# Substitutions in a nanobody against a DUF3718 protein

The target was a DUF3718 domain-containing protein from Alteromonadaceae. Its binding site was largely helical, with adjoining loops, and mixed nonpolar side chains with charged ones.

Target sequence: MLKIVKTSLVIATATLAFTGTAHANVEEALANICNIVTADDKGELRKKIRSVESDYRLKLHDYYSGISCNGQSLIRTAIENNAVEVGTLLVKKMPSKELQAPEKDGKTLQAWISENGHQSHAIASVLEGRL

Starting nanobody (VHH) sequence: EVQLQASGGGFVQPGGSLRLSCAASGANNIVYSSGWFRQAPGKEREFVSAIIDYRGTTHYYADSVKGRFTISRDNSKNTVYLQMNSLRAEDTATYYCAWFLLLGGRVYRLYWGQGTQVTVSS

A model of the two together, with the target as the first chain:
């Protein structure tokens, strides 16, 4: 990881002058996912996951931690917004190991759910089935 | 587009301290990793420190700065810092911040700040 980052950053410095044209760019594609999750639009979320994989060779678990919706992860955002359809999809598509990992604030999804009173949420039930 | 504003360089005596800052605008809903690199005259740019946001947050330091430099971040200000303590003459360089999007073990986007000069001399 760190060796790849060091090498890529050095090479990119040497070549940046001519390559600034990432089309619809990965940043814009990923940033839009917050709106899709907030709207509980499962069909649009599926389409976005497919297009990100097709365009960038990235699976959900590769970019899940790269998105923050008002400071929260995608699954926490789904719970807070009662976006049951997209939240269920996210929990089912994420690897079980990743669902158990601490998120940016050092808390697992399970710990955050307990601390915020979401134990009875439909998404929390789906998460329990994945652990 | 992410734009970076670096500051905090200057002259300092050996053993002294400096704090570099690098503020980002245009990040939107994207979590970027951040880092510091340096380049001394006649040398290649070298890694100093990074905060890597990929399946959690990890702090990395070059061996030459471990125990002396501390990288930190204030997410509310979209700003990364490098606290440089116990400075030595060999720390003299132009320091560059970088913000980068690391996905799936690859760098997809890379933004550089302007260099800020750090000079450590008696």
């Amino acid at each position: 990881m760190l060796k790849i980052v060091k090498t890529s950053l050095v090479i990119a410095t040497a070549t940046l002058a001519f390559t600034g044209t990432a089309h619809a760019n990965v940043e814009e594609a990923l940033a839009n996912i917050c709106n899709i999750v907030t709207a509980d639009d499962k069909g649009e979320l599926r389409k976005k996951i497919r297009s990100v994989e097709s365009d960038y060779r990235l699976k959900l678990h590769d970019y899940y931690s790269g998105i923050s919706c008002n400071g929260q992860s995608l699954i926490r955002t789904a719970i807070e917004n009662n976006a049951v359809e997209v939240g269920t999809l996210l929990v089912k598509k994420m690897p079980s190991k990743e669902l158990q990992a601490p998120e940016k604030d050092g808390k697992t999804l399970q710990a955050w759910i307990s601390e915020n009173g979401h134990q009875s949420h439909a998404i929390a039930s789906v998460l329990e089935g994945r652990l | 587009e992410v734009q970076l504003q670096a500051s905090g360089g200057g002259f300092v005596q050996p053993g002294g301290s400096l704090r570099l800052s690098c503020a980002a605008s245009g990040a939107n809903n994207i979590v970027y990793s951040s880092g510091w690199f340096r380049q001394a005259p006649g040398k290649e740019r070298e890694f100093v420190s990074a905060i890597i946001d990929y399946r959690g947050t990890t702090h990395y330091y070059a061996d030459s700065v471990k125990g002396r430099f501390t990288i930190s971040r204030d997410n509310s200000k979209n700003t990364v810092y490098l606290q440089m303590n116990s400075l030595r003459a060999e720390d003299t360089a132009t320091y560059y911040c970088a913000w980068f999007l690391l996905l799936g073990g690859r760098v997809y986007r890379l933004y550089w700040g302007q260099g800020t000069q750090v000079t450590v001399s008696s």

All structures and binding effects were predicted by computation, and none was measured experimentally. Numbering runs sequentially along each chain rather than by an antibody scheme, and residues belong to the binder unless labelled as the target's. Each variant was compared with the parent sequence, the best design at that point.

## R55K and F100W

In CDR2, R55 formed a salt bridge with target E98 and hydrogen bonds with target H61 and S65. F100 in CDR3 had no stable contact. The R55K/F100W variant was predicted to engage the target about as strongly as the parent sequence, which was retained. In a shifted pose, K55 kept the salt bridge but lost the hydrogen bonds, CDR1 lost some packing, and W100 met target I11. Gains and losses may have cancelled.

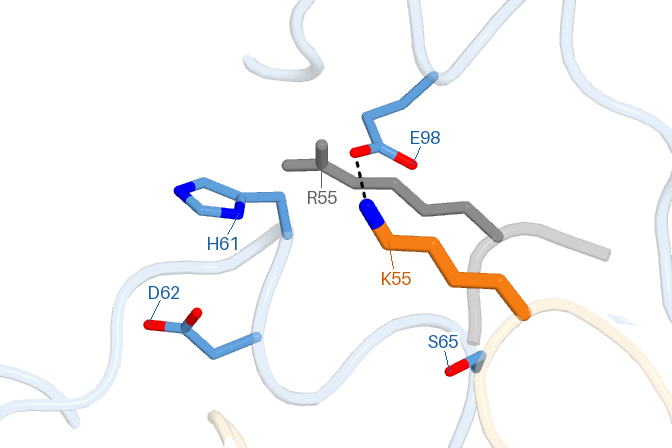
R55K near target H61, D62, S65 and E98, with the old side chain gray, the new one orange and target residues blue. The close-ups each come from a single predicted structure, whose polar contacts are dashed; the description keeps to bonds found in a majority of the models.

## L103H and G104N

In CDR3, L103 lay against target L30, L58 and Y63, while G104 grazed target L58 and D62. Together, L103H and G104N were predicted to compromise affinity severely. No reliable binding pose emerged. A polar histidine probably suited this hydrophobic patch poorly, although the loop may also have needed glycine's flexibility.

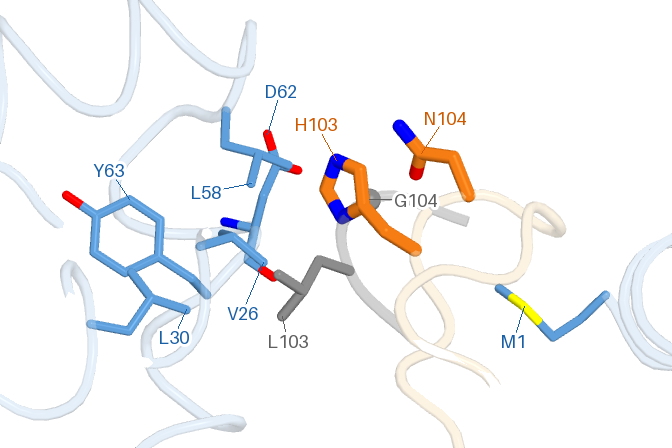
L103H and G104N on the parent pose, near target L30, L58, D62 and Y63.

## N28G, I30L and Y108M

In CDR1, N28 had no stable contact and I30 touched target E27, L30 and A31. In CDR3, Y108 contacted target V26 and L58 and hydrogen-bonded to the backbone of target Y56. The combined effect of N28G, I30L and Y108M was improved predicted engagement, and this variant became the parent sequence.

Binder L30 rested against target E27 and L30, M108 met target V26 and Y56, and G28 remained free. The pose shifted, costing N29 and V31 some packing but letting R106 hydrogen-bond to the backbone of target Y56 and R57. Flexible methionine may have helped CDR3 settle, but no substitution was tested alone.

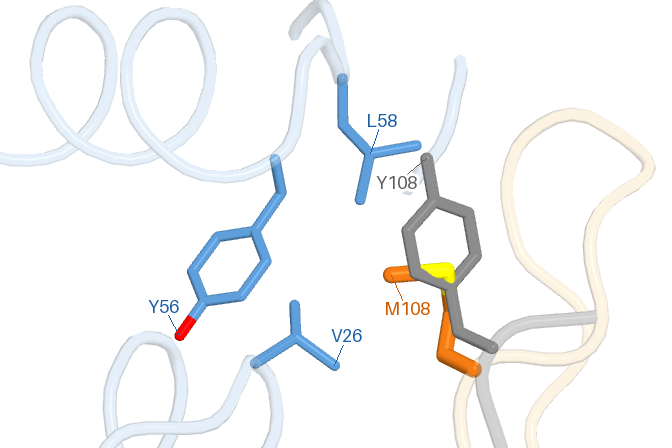
Y108M near target V26, Y56 and L58.

## Y54P and R106K

Y54 in CDR2 only brushed target K104, while R106 made its backbone hydrogen bonds close to the like charge of target R57. With Y54P and R106K, the complex was predicted to form about as readily, and the parent sequence stood. P54 packed against target S65, while K106 lost the hydrogen bonds. New packing or reduced repulsion may have compensated.

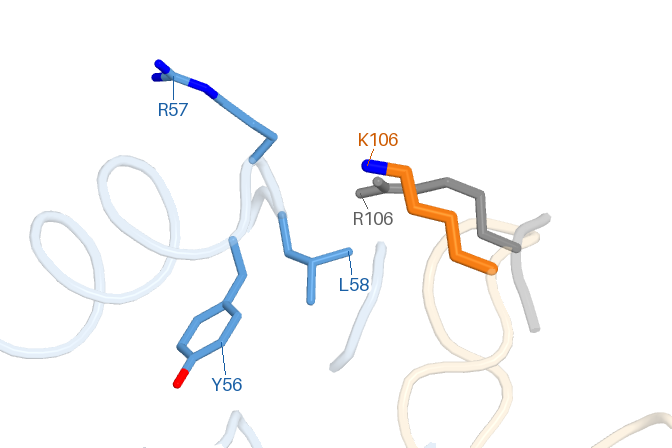
R106K near target Y56, R57 and L58.

## Y54R and V107I

Y54R replaced the tyrosine near target K104, and V107I enlarged a CDR3 valine touching target I11. Predicted affinity came out far behind that of the parent sequence. The complex could not be modelled confidently, but repulsion between R54 and target K104 was a plausible cause.

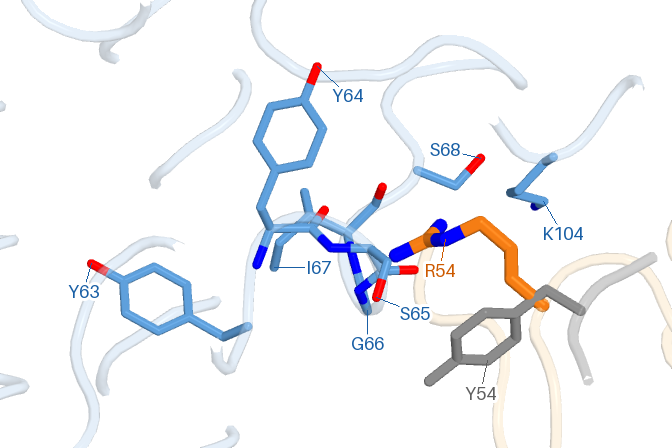
Y54R on the parent pose, near target S65, G66 and K104.

## Y54F, L110R and Y111I

Y54 bordered target K104. In CDR3, L110 lacked a stable contact, whereas Y111 packed against and hydrogen-bonded to target E27. The Y54F/L110R/Y111I variant was predicted to engage the target less strongly than the parent sequence. The pose moved, leaving F54 and I111 without steady partners. R110 hydrogen-bonded to the backbone of target T13 and D53 gained a salt bridge to target K104, apparently too little to replace the contacts of Y111.

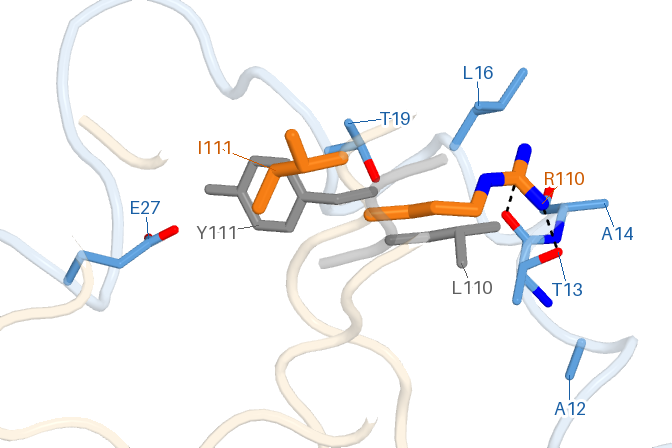
L110R and Y111I near target T13, L16 and E27.

## V31P, Y54R and R55P

V31 in CDR1 shared a backbone hydrogen bond with target G66, while Y54 and R55 lay by target K104. V31P, Y54R and R55P together were predicted to weaken affinity greatly. No dependable pose was found. Proline lacks a backbone NH and restricts loop shape, so either proline could have been disruptive, as could the charge of R54.

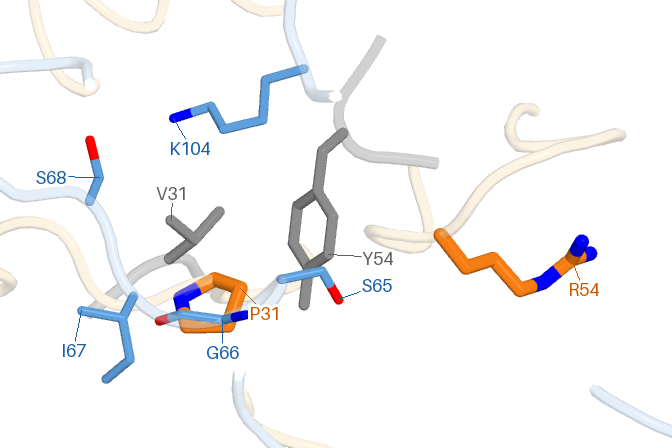
V31P and Y54R on the parent pose, near target G66 and K104.

## L30Y and Y111L

Binder L30 touched target E27 and L30, and Y111 hydrogen-bonded to target E27. The effect of L30Y with Y111L was sharply reduced predicted engagement. In an altered pose, Y30 gained hydrogen bonds to the backbone of target E27 and A31 and reached target I67. However, L111 had no stable contact, and M108 left target Y56. Both variants lacking Y111 had now lost ground, suggesting that it mattered, although added bulk at position 30 may have contributed.

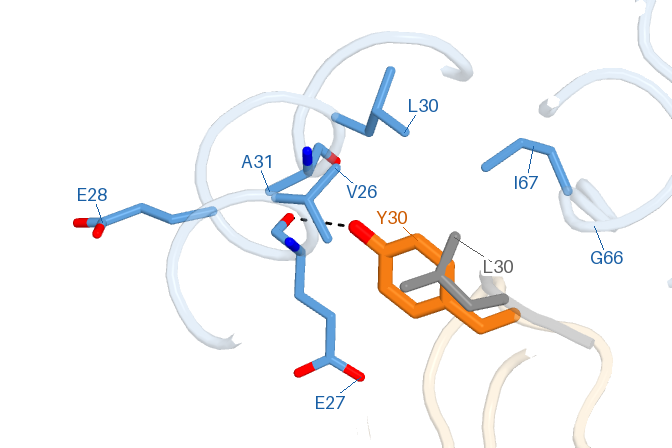
L30Y near target E27, L30, A31 and I67.

## V107I and M108F

V107 contacted target I11, and M108 lay against target V26 and Y56. With V107I and M108F, the complex was predicted to form about as readily, so the parent sequence was kept. F108 preserved those contacts and added target L58, while I107 only skimmed target A12 and T15. This tolerance of I107 pointed to Y54R as the likelier problem in their earlier pairing.

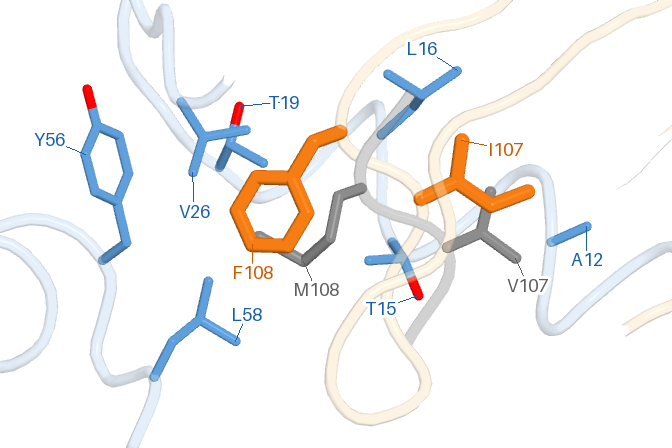
V107I and M108F near target A12, T15, V26, Y56 and L58.

## R55Q and L101T

R55 rested against target K104, and L101 in CDR3 lightly touched target V26 and E27. The predicted affinity of the R55Q/L101T variant fell far behind that of the parent sequence. Its pose was uncertain. The modest original contacts did not explain so large a loss, though L101 may have supported the loop's shape.

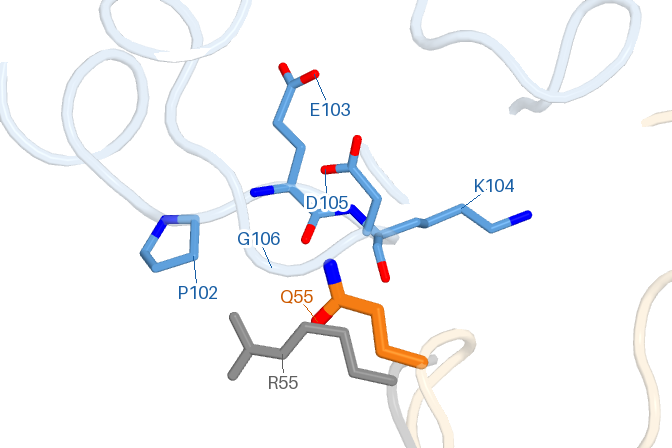
R55Q on the parent pose, near target E103, K104 and D105.

## Y32R, L103F and V107D

Y32 in CDR1 hydrogen-bonded to target E27, L103 contacted target L58 and Y63, and V107 touched target I11. The Y32R/L103F/V107D variant was predicted to engage the target far less strongly than the parent sequence. It could not be placed reliably. Crowding by F103, a charge beside nonpolar target I11, or loss of Y32 could each have contributed.

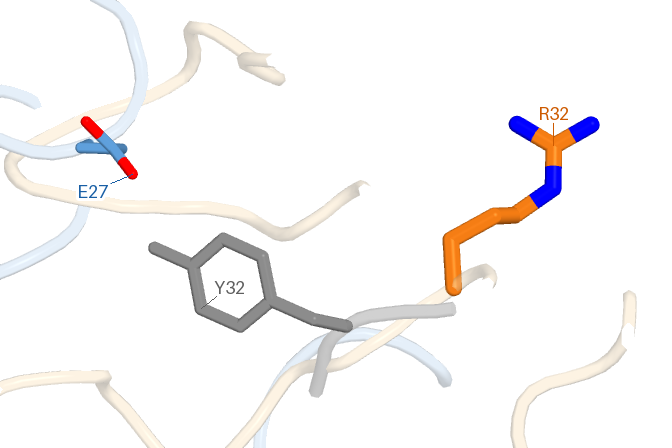
Y32R on the parent pose, near target E27.

## L30G, L101W and R109Q

Binder L30 packed against target E27 and L30, L101 grazed target V26 and E27, and R109 in CDR3 formed a salt bridge with target E27. L30G, L101W and R109Q were together predicted to compromise affinity severely. No trustworthy pose resulted. Lost packing, added bulk and lost charge were all possible causes and could not be separated.

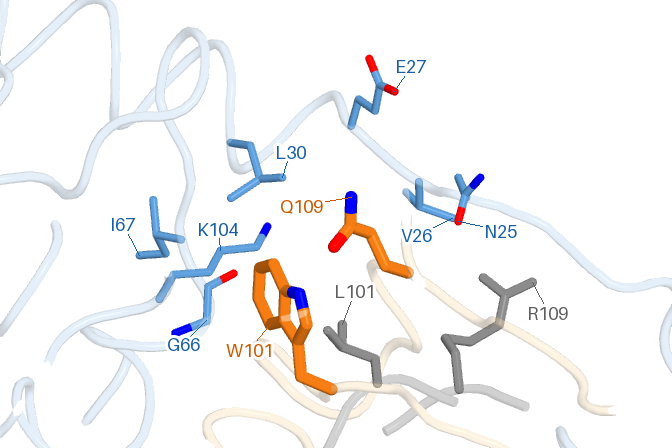
L101W and R109Q near target V26, E27 and L30.

## N29Y, R55L and R109K

N29 in CDR1 touched target C34 and shared a backbone hydrogen bond with target S68. R55 contacted target K104, and R109 paired with target E27. The effect of N29Y, R55L and R109K was greatly reduced predicted engagement, with no well-defined pose. Because lysine preserved the charge at position 109, bulky Y29 or nonpolar L55 seemed the likelier cause.

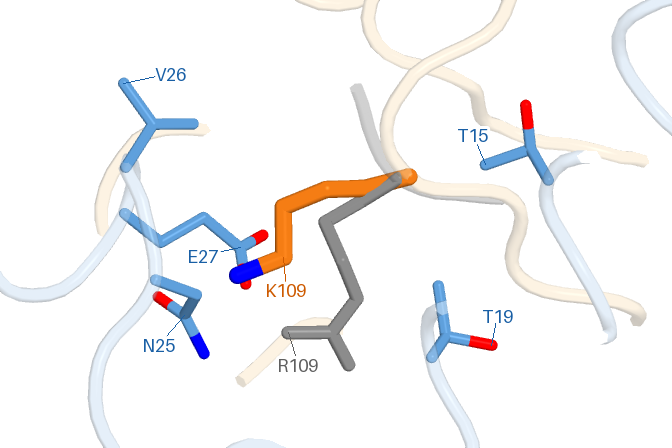
R109K on the parent pose, near target N25, V26 and E27.

## V31E and R55A

V31 was hydrogen-bonded through its backbone to target G66, and R55 lay against target K104. Upon substitution with V31E and R55A, the complex was predicted to form less readily. E31 kept the backbone bond and gained a salt bridge to target K104, which A55 scarcely reached. The new ion pair may not have repaid the cost of desolvating glutamate and removing arginine.

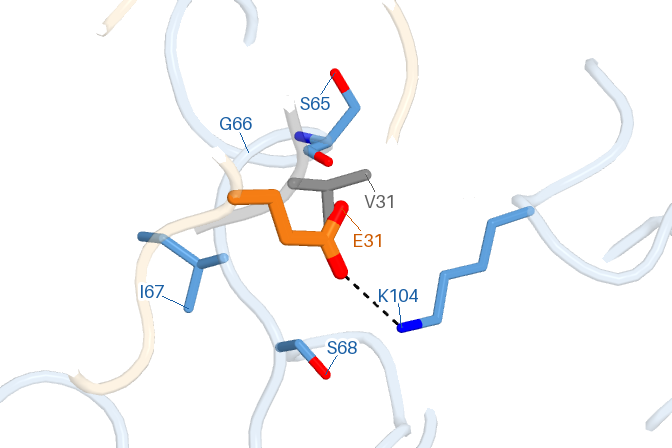
V31E near target G66, S68 and K104.

## R55K, L101A and V107T

R55 touched target K104, L101 brushed target V26 and E27, and V107 contacted target I11. The predicted affinity of the R55K/L101A/V107T variant came out far behind that of the parent sequence, and its pose was unresolved. Since R55K had been tolerated in an earlier background, reduced hydrophobicity in CDR3 was the more plausible explanation.

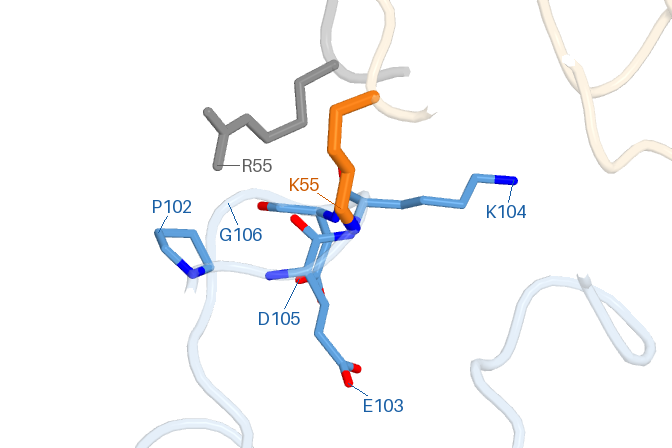
R55K on the parent pose, near target E103, K104 and D105.

## Y32K and L103R

Y32 hydrogen-bonded to target E27, and L103 sat against target L58 and Y63. The Y32K/L103R variant was predicted to engage the target much less strongly than the parent sequence. No reliable complex emerged. Burying arginine in a hydrophobic patch was probably costly, and lysine may have been a poor replacement for Y32 despite the nearby acid.

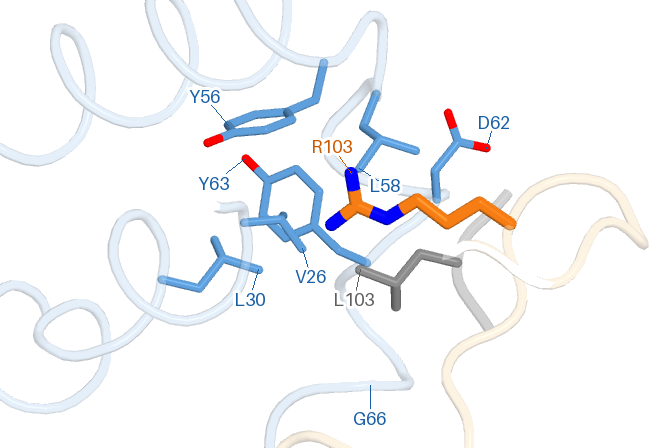
L103R on the parent pose, near target V26, L30, L58 and Y63.

## F100W and R109S

F100 had no stable target contact, while R109 packed against target E27 in a salt bridge. Together, F100W and R109S were predicted to boost affinity, and this variant became the parent sequence. The pose shifted so that S109 hydrogen-bonded to target E27 and L101 packed against the same residue. W100 made no steady contact. The smaller serine may have allowed a closer fit, although an indirect contribution from tryptophan could not be excluded.

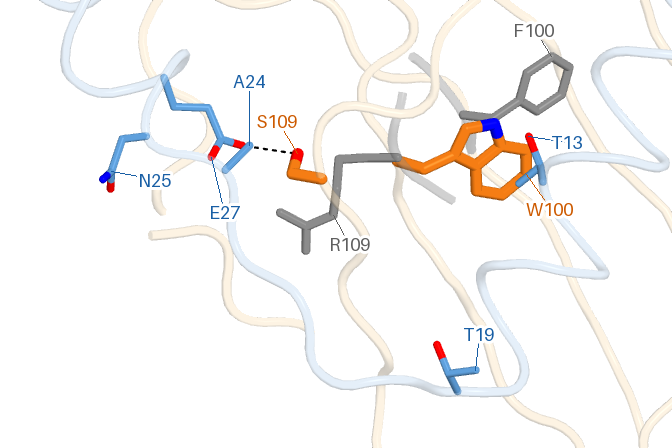
F100W and R109S near target T13, N25 and E27.

## L30V, L103Q and G105D

Binder L30 touched target E27 and L30, L103 contacted target V26, L58 and Y63, and G105 in CDR3 grazed target L9. The effect of L30V, L103Q and G105D was a large fall in predicted engagement. The pose could not be established. Polarity at position 103 was again a likely cause, although the other substitutions may have disturbed their loops.

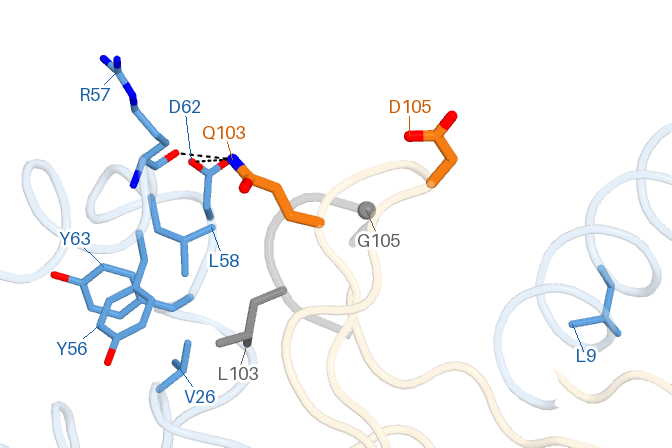
L103Q and G105D on the parent pose, near target L9, V26, L58 and Y63.

## The resulting design

The best design overall carried N28G, I30L, F100W, Y108M and R109S. Its interface was modelled with confidence, and it was predicted to bind better than the starting nanobody.

Final sequence: EVQLQASGGGFVQPGGSLRLSCAASGAGNLVYSSGWFRQAPGKEREFVSAIIDYRGTTHYYADSVKGRFTISRDNSKNTVYLQMNSLRAEDTATYYCAWWLLLGGRVMSLYWGQGTQVTVSS

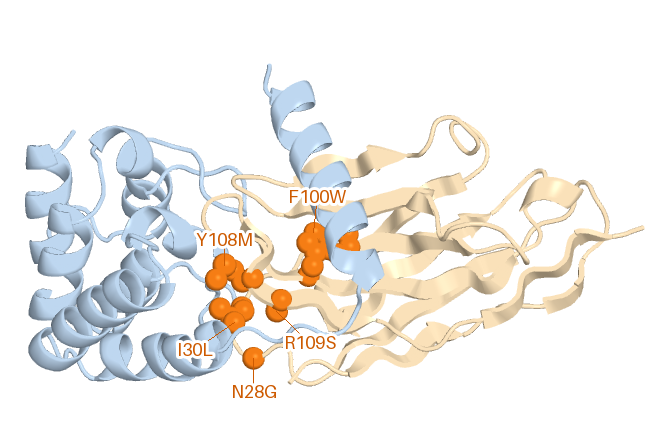
The final complex, with the target pale blue, the binder pale orange and side chains that differ from the start as orange spheres.

## What the predictions favored

The predictions favored hydrophobic CDR3 side chains against target V26, Y56, L58 and Y63, with leucine at position 103 and methionine or phenylalanine at 108. Nonpolar residues also appeared to suit positions 101 and 107. Target E27 was best served by hydrogen bonds from Y32, S109 and Y111 and by packing from binder L30 and L101, and it did not require a salt bridge.

Around this core, N29, V31 and G104 made backbone hydrogen bonds with target S68, G66 and D62, respectively. D53 and R55 complemented the charges of target K104 and E98, and framework residues F37 and Y60 rested against target A14 and T7.

The predictions disfavored variants that replaced L103, L101, Y32 or Y111, or put arginine at position 54 beside target K104. Because substitutions always came in groups, these preferences remained inferences. New contacts did not ensure better predicted binding when established ones were lost.